Minibinder variants against a Campylobacterales DUF600 family protein

The starting design is a mostly helical, 92-residue minibinder that lies across helices and a strand of its target, a DUF600 family protein from Campylobacterales.

Target sequence: MAVIFESLIKVDEEGKWFIELSDSLGDRTAICYDLDEYSQRVEDFGGDYGGNIDEVRWSKDENVPPHTMDEIRLEMSRHQEDIEKNKAENQN

Starting binder: SEKEEKEELKKLVRRTADEMLASPKPRIPLREIRKEVSLKAETEIFIYFARLLLVKAATDDEGAVEAEAERVIEKVADIIMYDKKERAKAAQ

Predicted structure:
Amino acid sequence: MAVIFESLIKVDEEGKWFIELSDSLGDRTAICYDLDEYSQRVEDFGGDYGGNIDEVRWSKDENVPPHTMDEIRLEMSRHQEDIEKNKAENQN
Amino acid sequence: SEKEEKEELKKLVRRTADEMLASPKPRIPLREIRKEVSLKAETEIFIYFARLLLVKAATDDEGAVEAEAERVIEKVADIIMYDKKERAKAAQ
């Protein structure tokens, strides 16, 4: 059985983005309001499969505007910069 | 050598990125990379590949997509090297 996670980008009534993470094999969904939450829920779901994730799919709702997609890309960059900073501090 | 190991990892990561970019659907194939990393590192890698997918979706500029792909490949290889180093320390 293939383990496939689906990540659907959505916006709330105020235009704030979130990610709906779905595990089709396990029939479960998590709502993630930032990338830290998303990462944690991916680890939670993936842990049940011993980390054996075959594929992650990405999509967005039709009502997600381009500037929101720009925001998400910037946040992904910031998130990764924070992780790299933490790794450097741990090496000290 | 660590340099030679990183170059072999970059070949693996490039293969994954190429498969991802050639796909008509925005999906991240993980069958090869998951074998090399812990779940935490795998989750970090998801976000780098997601960033690449979002760049591809935002532009018709193939050069910009390839430039982002090169950056992602380098960073993902660094993540895998770091993860392997941390796992080796834990085994001692």

Binder Pro26, Ile28 and Leu30 make backbone hydrogen bonds with target Trp58, Val56 and Asp54, respectively. The binder's third helix supplies most of the packing, against target residues including Val42, Met76 and Gln80, while its fourth helix reaches target Glu84 and Lys87.

All structures and effects on binding here are computed, not measured. Each design adds one mutation to the incumbent, the best design so far, and is compared with it.

1. R34E is predicted to destabilize the complex severely. In the binder's second helix, Arg34 forms a salt bridge with target Asp54 and hydrogen bonds to the backbone of target Asn52. Glutamate makes no lasting contact, and binder Leu30 also loses its backbone bond to Asp54. The likely cause is repulsion between the new carboxylate and that aspartate.

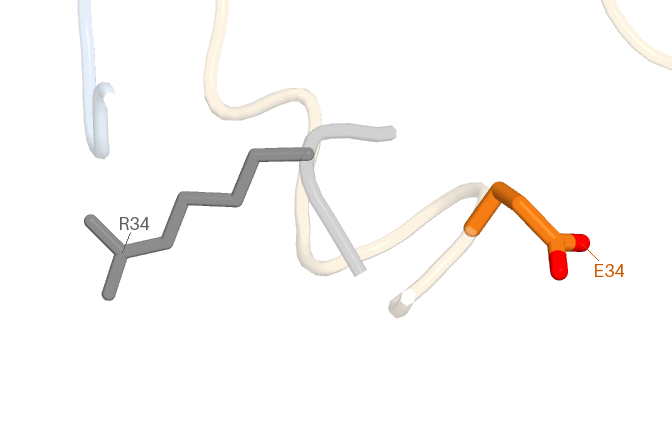
R34E with the old binder overlaid on the new pose, old side chain gray and new orange; target residues, blue in close-ups, are too distant to be drawn here. The close-ups each come from a single predicted structure, whose polar contacts are dashed; the discussion ignores those that don't recur across predictions.

2. With R51G, predicted affinity rises sharply, and this design becomes the incumbent. Arg51, in the binder's third helix, rests against target Met76 and hydrogen bonds to target Ser77, whereas glycine only grazes the target. Nearby, binder Phe46 and Ile47 gain contact with target Tyr38, and Ile47 also reaches target His79. Glycine usually costs helix stability, but removing a long side chain may let this helix settle more snugly.

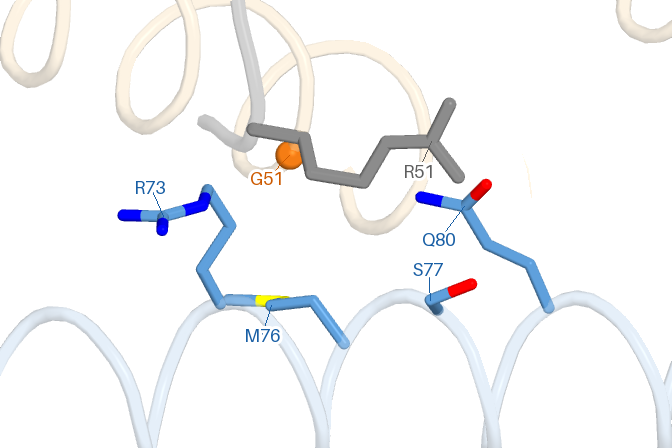
R51G with target Arg73, Met76, Ser77 and Gln80.

3. The predicted effect of T43F is strongly negative. Binder Thr43 sits against target Ser39 and Val42. Phenylalanine keeps Val42 and reaches target Glu43 and Ile53, but binder Leu39 loses target Glu43 and Gly46, and binder Ile47 loses target Tyr38. The ring probably needs more room than these facing helices allow.

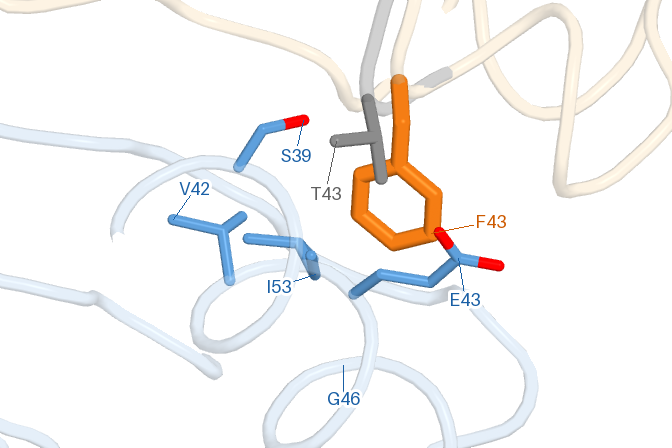
T43F with target Ser39, Val42, Glu43, Gly46 and Ile53.

4. F46W makes predicted affinity fall steeply. Phe46, on the binder's third helix, occupies a hydrophobic patch formed by target Tyr38, Val42, Val56 and Trp58. Tryptophan gives up Trp58 and adds target Phe5 and Ile53. Touching more residues need not mean fitting better, and the indole may simply be too bulky here.

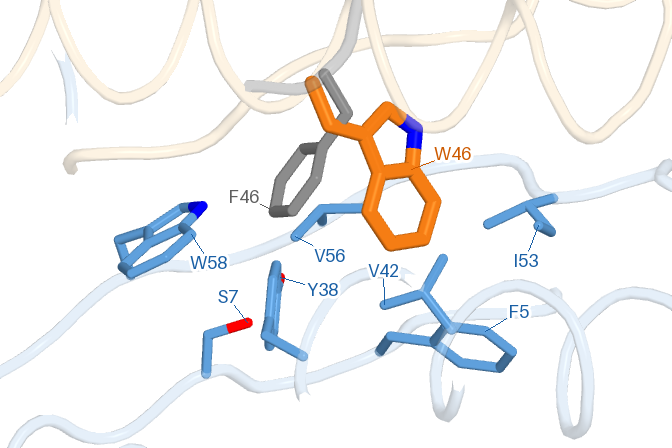
F46W with target Phe5, Tyr38, Val42, Ile53, Val56 and Trp58.

5. E86M leaves predicted affinity about the same, so the incumbent stays. Neither glutamate nor methionine at this position in the binder's fourth helix engages the target consistently. A more hydrophobic side chain presumably has little to offer without a surface to bury against.

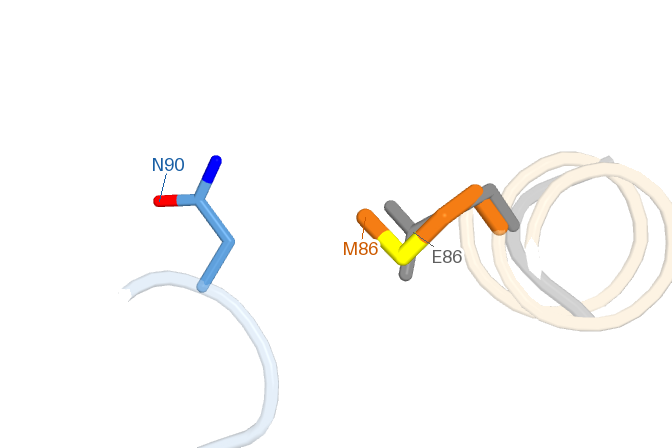
E86M with target Asn90.

6. F46I is predicted to stabilize the complex, and it joins R51G in the incumbent. Of the hydrophobic patch that binder Phe46 touches, isoleucine retains only target Val56. Elsewhere, binder Ile28 gains packing with Val56 and binder Ala58 with target Arg73, although binder Arg34 loses its hydrogen bond to target Asn52. Taken with the tryptophan result, this suggests that a smaller hydrophobic residue at 46 lets the surrounding interface fit better.

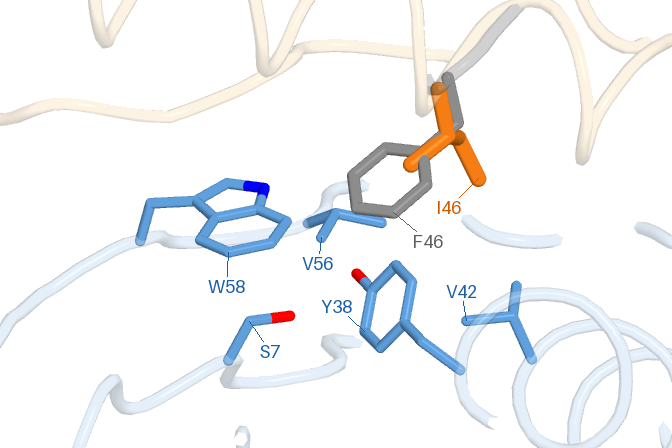
F46I with target Ser7, Tyr38, Val42, Val56 and Trp58.

7. For T43V the predicted effect is neutral, and the mutation is not kept. Valine preserves binder Thr43's contacts with target Ser39 and Val42 and adds target Glu43, which also forms a salt bridge with binder Lys40. Valine and threonine have nearly the same shape, so size appears to matter here more than the hydroxyl does.

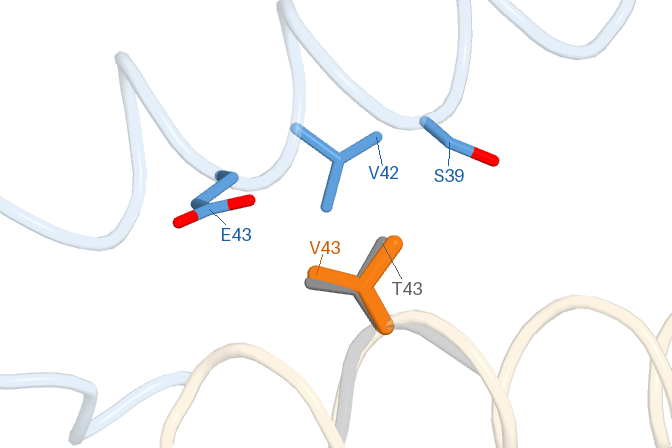
T43V with target Ser39, Val42 and Glu43.

8. Predicted affinity holds steady with Y48K, leaving the incumbent in place. Tyr48, on the binder's third helix, lies along target Gln80, Ile83 and Glu84, hydrogen bonding to the Gln80 backbone and to Glu84. Lysine keeps only the packing against Gln80. A new salt bridge between binder Lys40 and target Glu43 might compensate, or the tyrosine's contacts may be worth little.

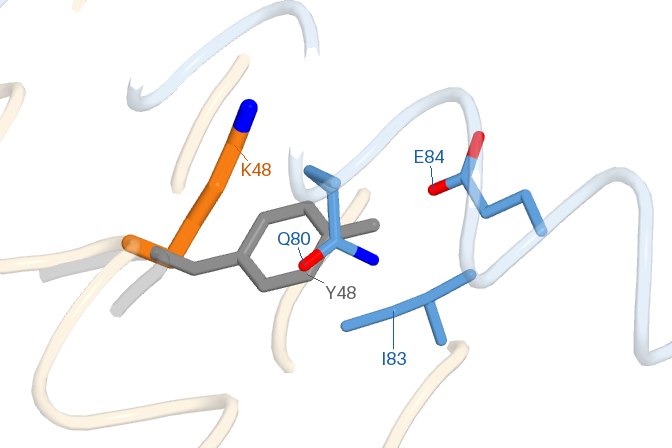
Y48K with target Gln80, Ile83 and Glu84.

9. Y48H is predicted neither to stabilize nor to destabilize the complex, and is set aside. Histidine packs against and hydrogen bonds to target Gln80 but lacks tyrosine's contacts with target Ile83 and Glu84. Those appear dispensable, since a smaller polar ring does about as well.

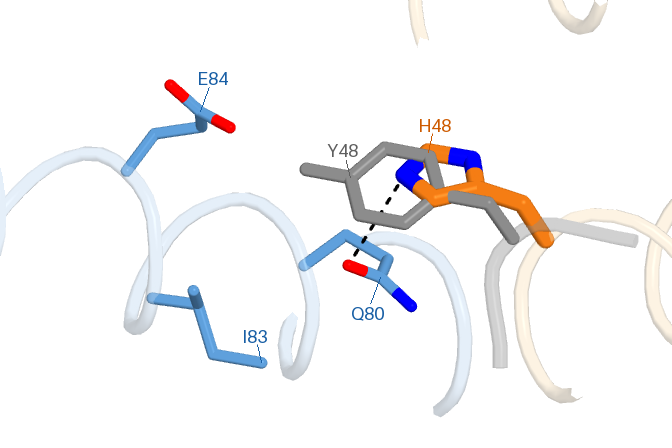
Y48H with target Gln80, Ile83 and Glu84.

10. V55Q has essentially no predicted effect, so valine stays. Binder Val55, late in the third helix, leans on target Arg73, which glutamine only brushes. Neighbouring binder Leu54 trades target Ile72 for Ile9 and Met69, suggesting that this end of the helix can rearrange at little cost.

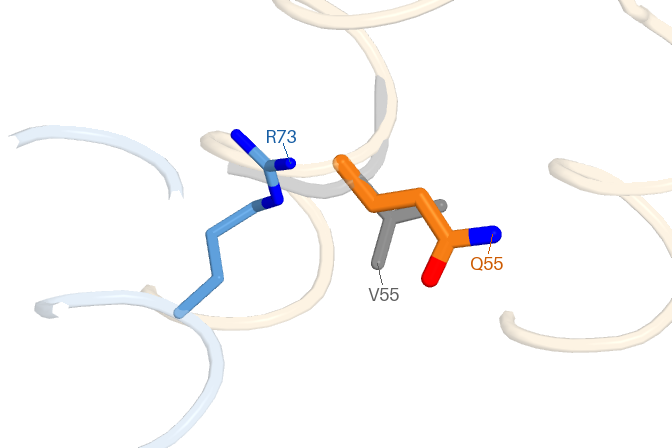
V55Q with target Arg73.

11. With E42R, predicted affinity falls. Glu42, in the binder's third helix, packs against Ile53 in a target loop. Arginine instead contacts target Gly51 and hydrogen bonds to its backbone, while binder Arg34 loses its bond to the Ile53 backbone. A second long, positive side chain at this loop may disturb how the binder sits against it.

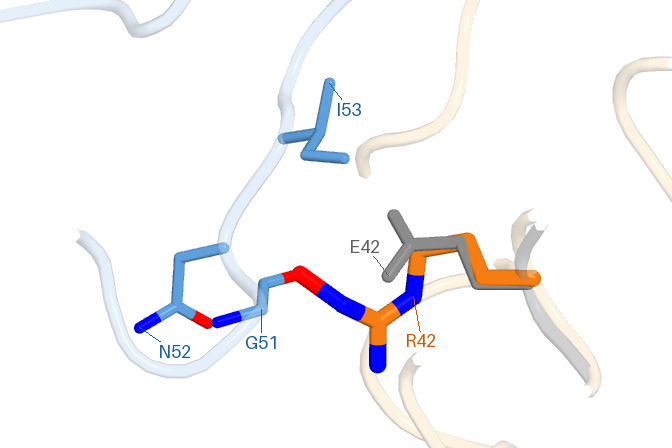
E42R with target Gly51, Asn52 and Ile53.

12. P26L leaves the predicted stability of the complex about level and is not carried forward. In this binder loop, proline and leucine both touch target Trp58 and make a backbone hydrogen bond with it. That bond needs no particular side chain, which may explain the tolerance.

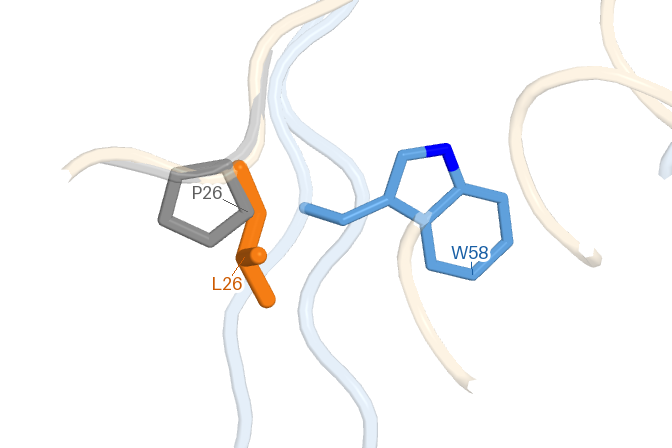
P26L with target Trp58.

13. The predicted effect of I28N is negligible, and the incumbent stands. On the binder's strand, asparagine loses isoleucine's packing against target Val56 and Trp58 but keeps the backbone hydrogen bond to Val56. Main-chain pairing seems to count for more here than hydrophobic contact.

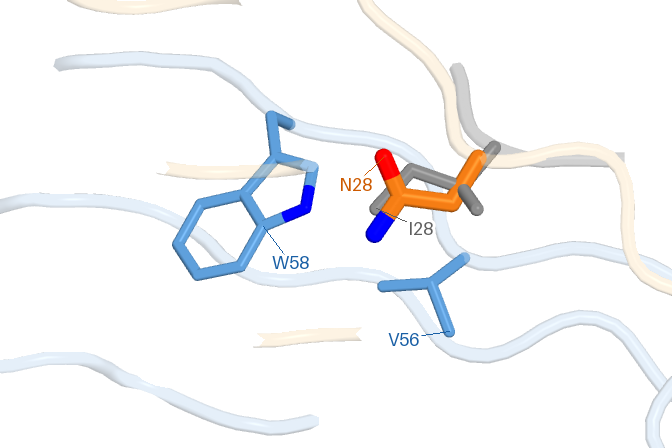
I28N with target Val56 and Trp58.

14. R27E brings no real change in predicted affinity, so arginine remains. Binder Arg27 lies across the target strand's Glu55 and Arg57, forming a salt bridge with Glu55. Glutamate pairs with Arg57 instead, while sitting near the like charge of Glu55. Because the target offers both charges, either sign can apparently find a partner.

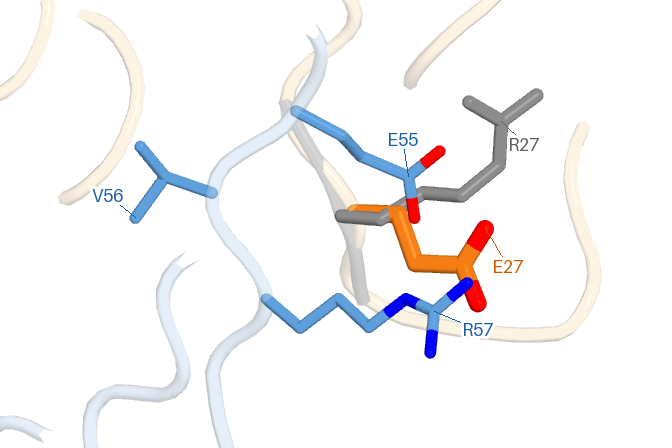
R27E with target Glu55, Val56 and Arg57.

15. Y48F matches the incumbent in predicted affinity and is not adopted. Phenylalanine keeps the packing against target Gln80, Ile83 and Glu84 without tyrosine's hydrogen bonds. This agrees with the lysine and histidine designs: the bond to Glu84 looks optional, and contact with Gln80 is what they all share.

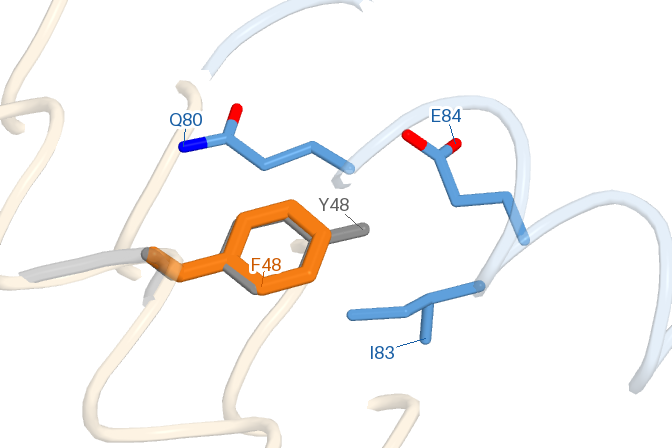
Y48F with target Gln80, Ile83 and Glu84.

16. With R34N, predicted affinity is roughly unchanged, and the incumbent is retained. Asparagine preserves binder Arg34's hydrogen bond to the target Ile53 backbone but loses the contact with target Asn52 and the salt bridge to target Asp54. The R34E penalty therefore more likely reflects an added negative charge than a missing salt bridge, though the two mutations are made on different incumbents.

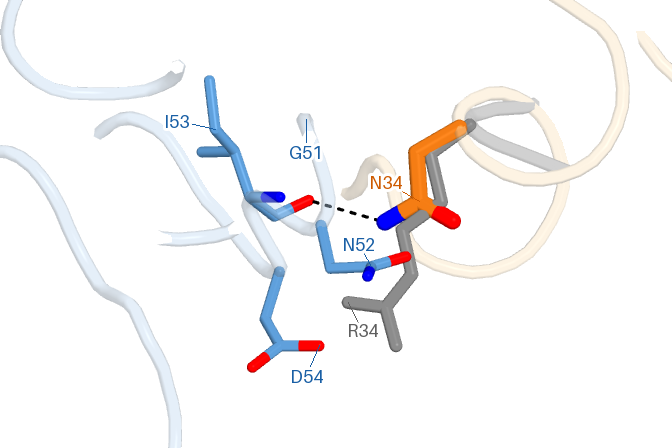
R34N with target Gly51, Asn52, Ile53 and Asp54.

The best design overall is design 6, carrying R51G and F46I. Its interface is modelled with confidence, and its predicted affinity is far above that of the start.

Final binder: SEKEEKEELKKLVRRTADEMLASPKPRIPLREIRKEVSLKAETEIIIYFAGLLLVKAATDDEGAVEAEAERVIEKVADIIMYDKKERAKAAQ

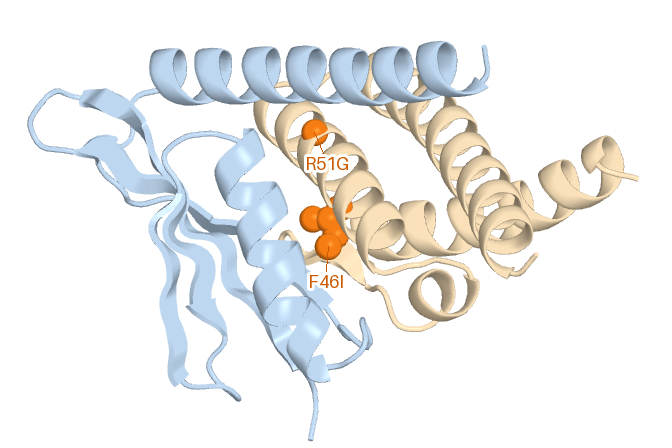
The whole final complex, with the target pale blue, the binder pale orange and the mutated positions, R51G and F46I, as orange spheres.

Against this target, the predictions favor a third helix with compact side chains at a few tight positions: glycine over arginine at binder 51, isoleucine over aromatics at 46, and threonine or valine at 43. Around them, binder Ile47, Ala50 and Leu54 supply hydrophobic packing on the target surface around Met76, though no mutation tests them. Binder positions 26, 28 and 30 pair with the target backbone from Asp54 to Trp58. The substitutions tried at binder 26, 27, 28, 48, 55 and 86 make little predicted difference.

Beside the target's Gly51 to Asp54 loop, the predictions favor arginine or asparagine at binder 34 and glutamate over arginine at 42. They argue most strongly against a negative charge at 34 and against extra bulk at 43 or 46, even when the larger side chain touches more of the target.